Minibinder substitutions against a glycosyltransferase family 9 protein

The target is a glycosyltransferase family 9 protein from Spirosoma telluris.

Target sequence: MYYFVAGAGQDFRVWPADRFAEVARYLLETYPNQHIVLTGASNEMSYADAFLAYIPESERVLNLTGKLSIAELIYVLSKADVLIANETGIVHLAASTNTPTIVISQGKSLVRWHPYLPPLQGRIVHLYPEYIEQNRNNLSAIAPKFNPESLFPITIIEPDRAIRQLNVFLKRGVSFQ

Starting binder sequence: MLASIFRQSEKIVLSANYTPEEREYKLEAFVEGLKELVEQEVEAEEDLDEEEKEEKIKELRKEISKLAKELRKKLREN

All structures and binding outcomes here are computed predictions, not measurements.

Trial 1. The Leu37Phe variant is predicted to bind far more weakly than the starting design. Leu37, on binder helix 2, rests against target Gly89 and Leu93. With phenylalanine, no reliable complex emerges, perhaps because the ring is too bulky there.

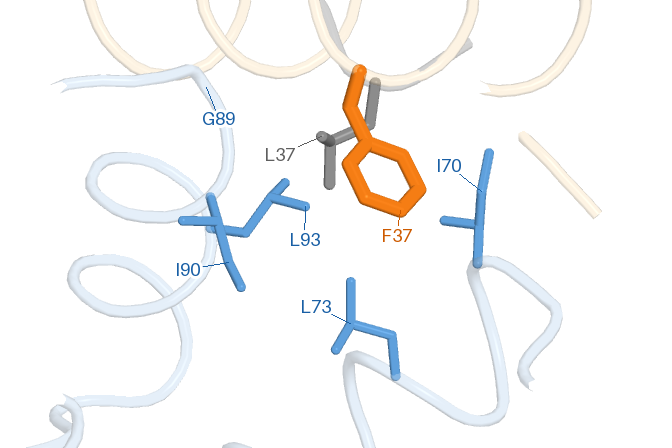
Leu37Phe near target Gly89 and Leu93, with the old side chain gray, the new one orange and target residues blue. Dashes in these pictures mark polar contacts in a single prediction; a bond that most other predictions lack is treated as absent in the text.

Trial 2. Grafting Lys26Leu onto the starting design loosens its predicted grip. This helix 2 position trades a hydrogen bond to the backbone of target Ala95 for contact with target Leu120. In this setting, the nonpolar contact apparently does not repay the lost bond.

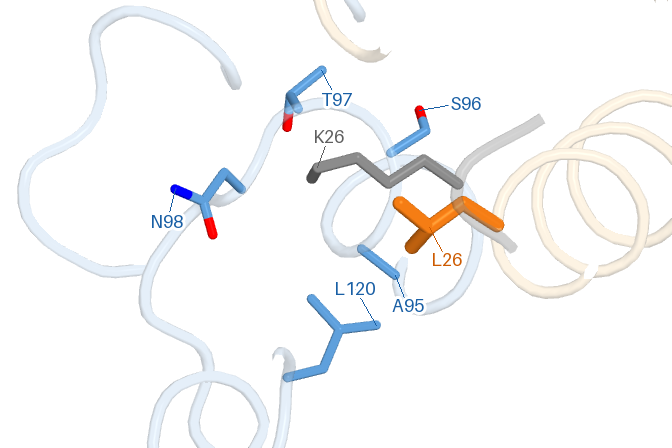
Lys26Leu near target Ala95, Ser96 and Leu120.

Trial 3. With Ala29Gln introduced, predicted affinity rises. The helix 2 alanine only grazes the target, whereas glutamine hydrogen-bonds to target His92 and Tyr116 and lies against Ala95, Ser96 and Trp113. Its reach and polar amide probably outweigh the contacts that binder Ile5 and Gln8 lose around target Ala71 and Ile74. This becomes the running best.

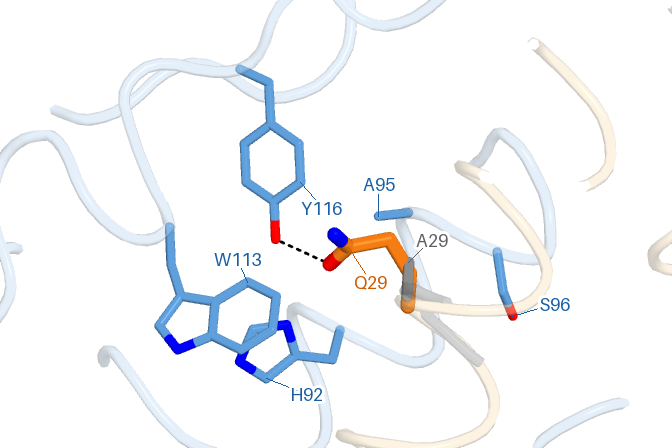
Ala29Gln near target His92, Trp113 and Tyr116.

Trial 4. For Tyr25Asn, Leu34Ala and Glu41Met together, the computed result is a large loss relative to the running best. Binder Tyr25 normally hydrogen-bonds to the backbone of target Leu117 and covers Pro119 and Leu120 in the same loop. Further along helix 2, Leu34 and Glu41 meet target Ile70. The variant cannot be placed reliably, and no single substitution can be blamed.

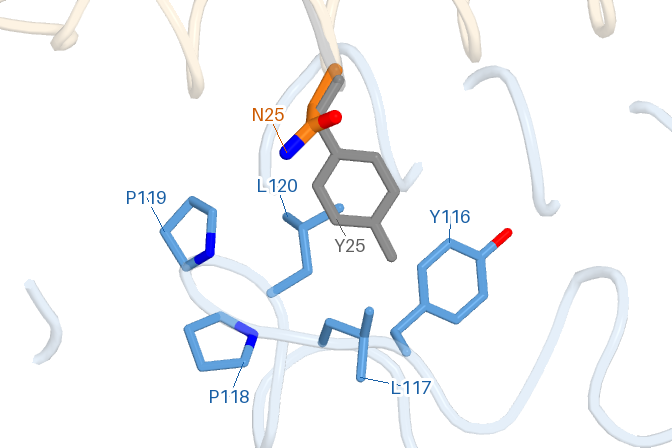
Tyr25Asn laid onto the earlier design's pose, near target Leu117, Pro119 and Leu120.

Trial 5. For Ser9Asp, Tyr25Leu and Gln40Glu, we'd expect much weaker binding than the running best's. Ser9 on binder helix 1 touches target Ile74, while binder Gln40 has no lasting partner. A charge beside that nonpolar isoleucine may hurt, and leucine lacks tyrosine's hydroxyl, but the variant's placement is too uncertain to settle the cause.

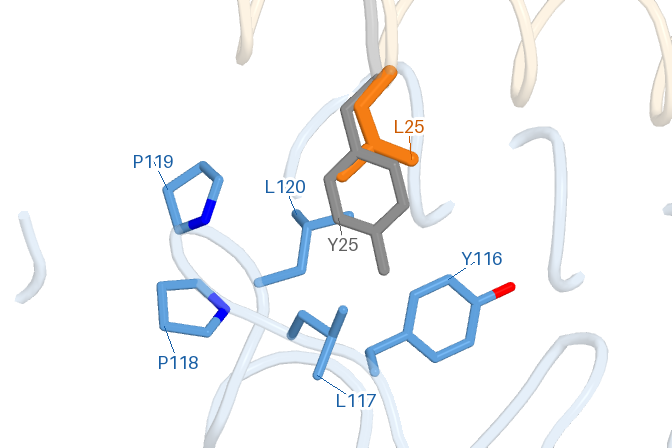
Tyr25Leu laid onto the earlier design's pose, near target Tyr116 to Leu120.

Trial 6. Leu37Phe, now alongside binder Gln29, is predicted to bind far more weakly than the running best. The ring keeps target Ile70 but exchanges Gly89 and Leu93 for Leu73. Binder Lys26 and Gln29 also lose contact with target Ser96 and Trp113, respectively, suggesting that the bulk unsettles the helix.

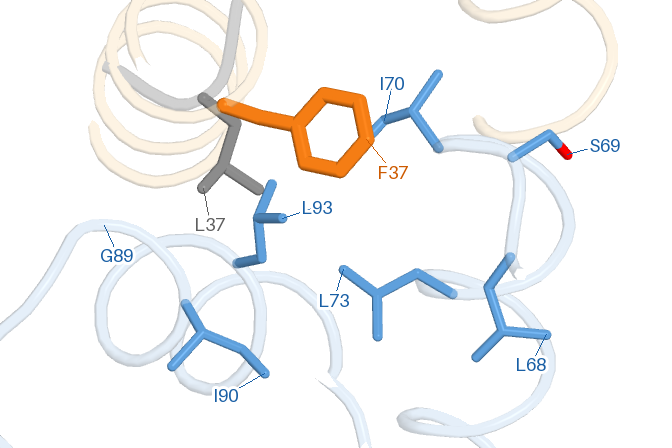
Leu37Phe near target Ile70, Leu73, Gly89 and Leu93.

Trial 7. Grafting Glu22Leu, Tyr25Ala and Glu32Asp onto the running best leaves its modelled grip about unchanged. Binder Leu22 still meets target Pro119, Ala25 loses target Leu117, and Asp32 keeps target His92 but not Trp113. New contacts from binder Glu21 and Gln29 to the target loop may compensate, so the tyrosine seems dispensable in this combination. The substitutions are not kept.

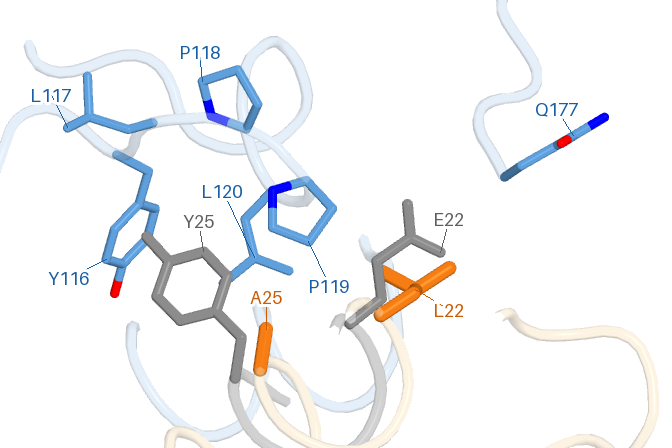
Tyr25Ala and Glu22Leu near target Leu117, Pro119 and Leu120.

Trial 8. With Gln29Thr introduced, predicted affinity falls. Threonine touches target His92 and Tyr116 but hydrogen-bonds to neither, probably because it is too short. Gains elsewhere, including a hydrogen bond from binder Lys26 to target Asn98, do not make up the difference.

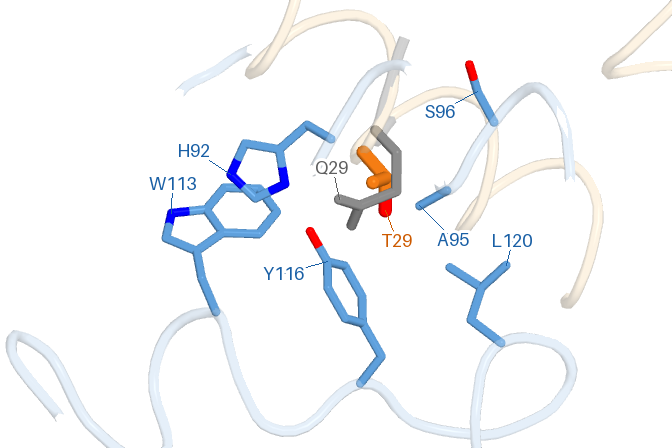
Gln29Thr near target His92 and Tyr116.

Trial 9. For Glu32Asp, Leu34Ile and Leu37Ala, the computed result is a large loss, with no dependable bound structure. Glu32Asp is tolerated in trial 7, so suspicion falls on the other two. Alanine removes most of a side chain that meets target Ile70, Gly89 and Leu93, while isoleucine reshapes another beside Ile70.

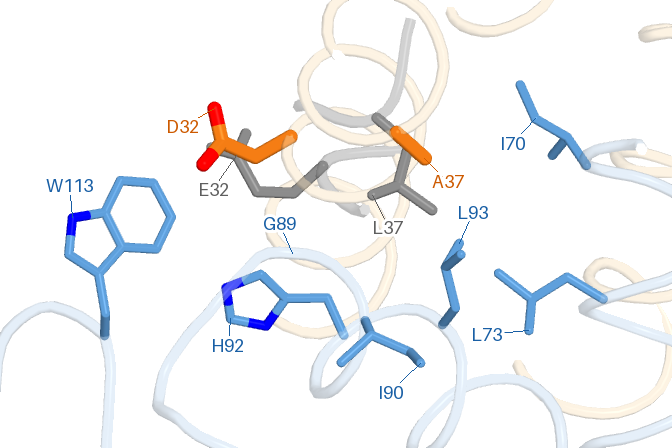
Leu37Ala and Glu32Asp near target Ile70, His92, Leu93 and Trp113.

Trial 10. For Gln8Glu with Glu32Ile, we'd expect stronger binding than the running best's. Binder position 8 still only brushes target Ala71, and position 32 still meets target His92 and Trp113. Nonpolar isoleucine may suit those rings better than a carboxylate, but no new contact explains the gain, and binder Lys26 loses a hydrogen bond to the backbone of target Ser96. Both substitutions carry forward.

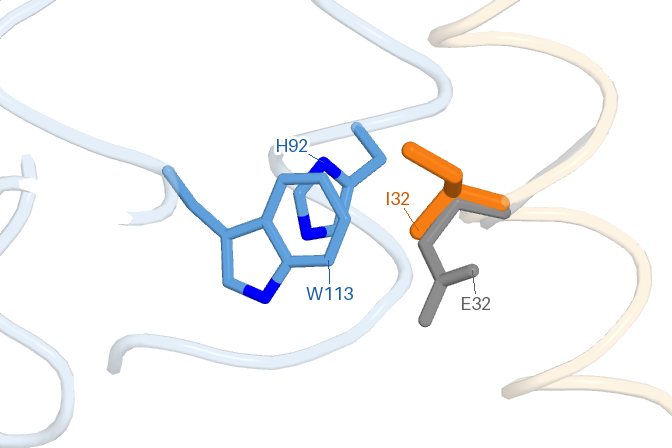
Glu32Ile near target His92 and Trp113.

Trial 11. The variant with Ser9Gly and Glu36Ser is predicted to bind about as well as the running best. Glycine loses target Ile74, serine gives up a hydrogen bond to the backbone of target Gly89, and binder Tyr25 loses its bond to target Leu117. The contacts do not explain why this costs so little. Neither substitution is kept.

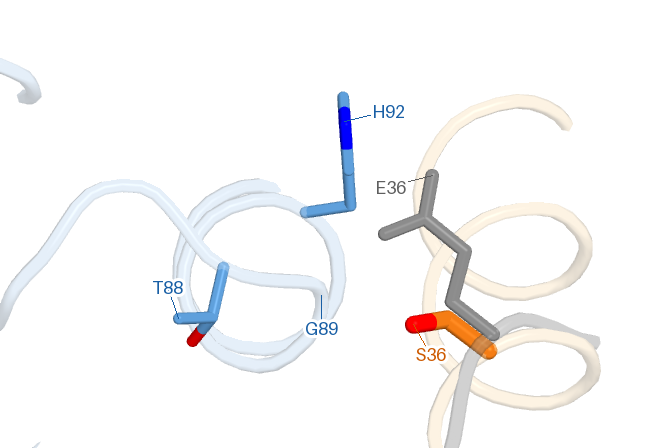
Glu36Ser near target Thr88, Gly89 and His92.

Trial 12. Grafting Ile5Pro, Ala16Gly and Lys26Leu onto the running best improves its predicted grip. Pro5 on binder helix 1 adds target Ala71 to Ile70, Leu26 adds target Pro119 and Leu120 to Ser96, and binder loop position 16 remains without a partner. Binder Glu8 now meets target Ile74 and Tyr75, and binder Tyr18 hydrogen-bonds to target Asn98, though Gln29 loses its bond to target Tyr116. Unlike in trial 2, the lysine has no hydrogen bond to forfeit, which may favor leucine, but credit cannot be divided. All three carry forward.

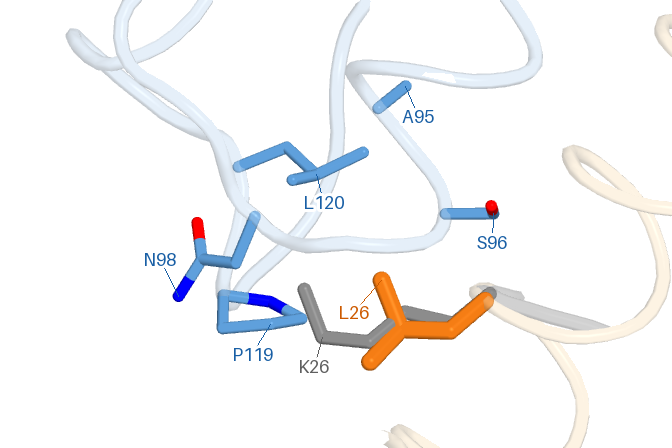
Lys26Leu near target Ser96, Pro119 and Leu120.

Trial 13. With Glu41Gln introduced, predicted affinity holds roughly steady. Contact with target Ile70 becomes marginal, suggesting that neither this contact nor the charge matters much. The running best retains Glu41.

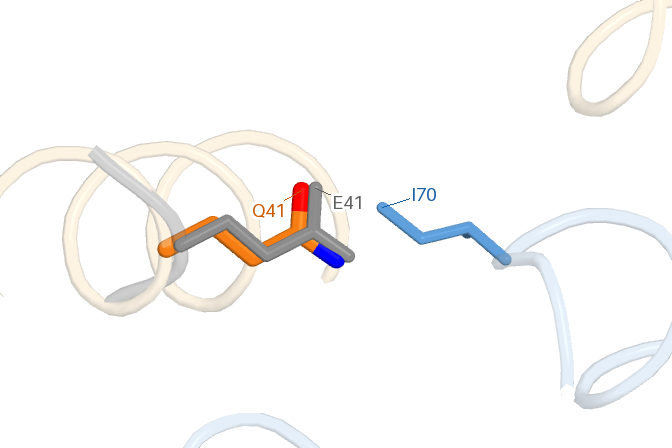
Glu41Gln near target Ile70.

Trial 14. For Ser9Arg, Tyr25Leu and Phe30Arg, the computed result is a large loss, and no credible complex emerges. Binder Ser9 has no stable partner beforehand, but Tyr25 bonds to target Leu117 and Phe30, on helix 2, covers target Ile74. Replacing that phenyl ring with a charge is a plausible cause, though it is not tested alone.

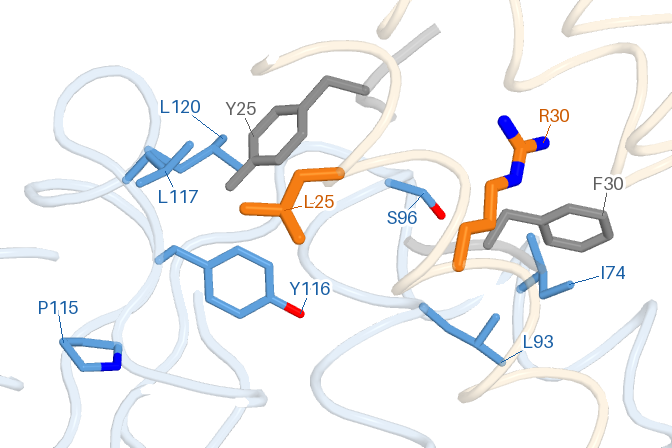
Phe30Arg and Tyr25Leu near target Ile74, Leu93 and Leu117.

Trial 15. For Ile12Leu, Glu22His and Glu41Lys, we'd expect weaker binding than the running best's. Leu12 on binder helix 1 keeps target Ser78 and Thr97 but loses Ile74. Binder His22 loses target Pro118, while Lys41 still meets target Ile70. The thinner packing, along with binder Tyr18 losing its bond to target Asn98, may account for the drop.

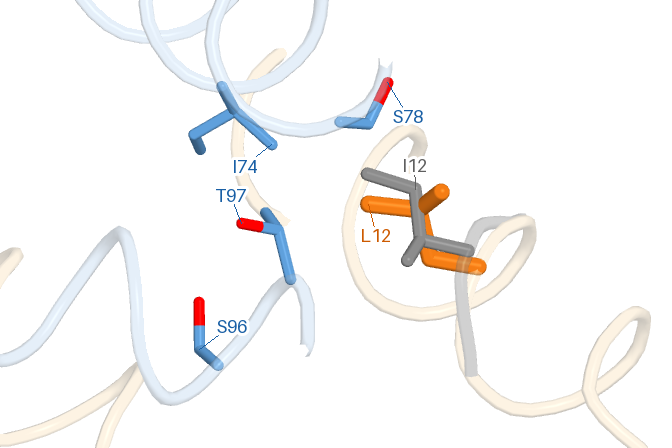
Ile12Leu near target Ile74, Ser78 and Thr97.

Trial 16. The Ser9Ala variant is predicted to bind about the same as the running best. Neither side chain holds a target contact, so the hydroxyl appears unimportant. The substitution is not kept.

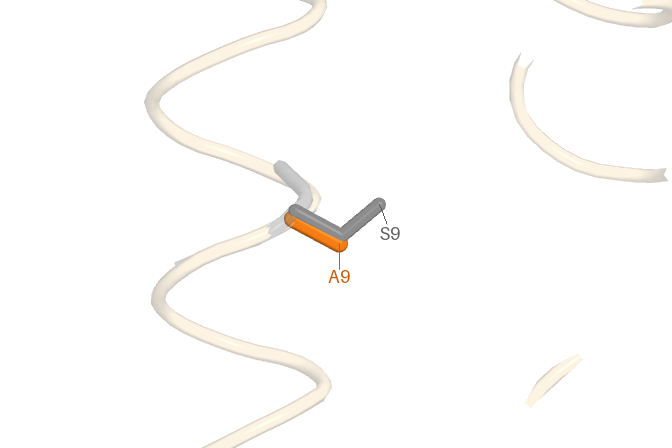
Ser9Ala, with no target residue close enough to draw.

The best design overall comes from trial 12 and is predicted to bind far better than the start, with a confidently modelled interface. It carries Ile5Pro, Gln8Glu, Ala16Gly, Lys26Leu, Ala29Gln and Glu32Ile.

Final binder sequence: MLASPFRESEKIVLSGNYTPEEREYLLEQFVIGLKELVEQEVEAEEDLDEEEKEEKIKELRKEISKLAKELRKKLREN

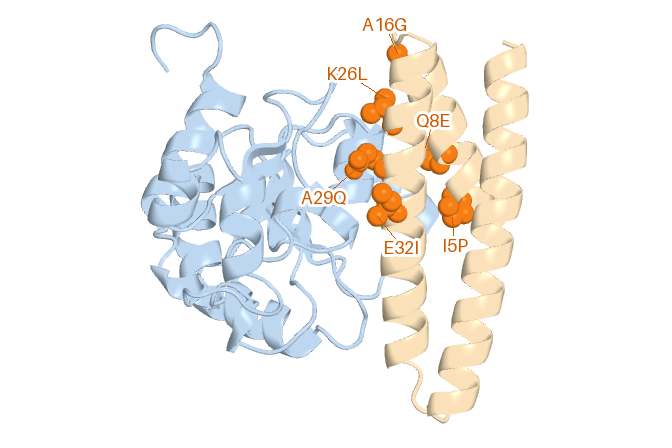
The final complex, with the target pale blue, the binder pale orange and side chains that differ from the start as orange spheres.

The predictions favor nonpolar cover for target Ile70, Ile74 and Leu93, supplied by binder Pro5, Ile12, Phe30, Leu34 and Leu37. At target His92 they favor a long hydrogen-bonding side chain, binder Gln29, the only substitution that helps on its own, with nonpolar Ile32 alongside. Binder Tyr18, Glu22, Tyr25 and Leu26 cover the target loop from Leu117 to Leu120, with the tyrosines adding hydrogen bonds, although the value of Leu26 appears to depend on its surroundings. Binder Glu36 bonds to target Gly89 and forms a salt bridge with target Arg112, yet serine is tolerated there in an earlier design. Binder positions 9 and 41 accept conservative changes.

The predictions most clearly disfavor phenylalanine at binder position 37 and the shorter threonine at 29. Combined substitutions also suggest avoiding smaller side chains at 34 or 37 and a charge at 30.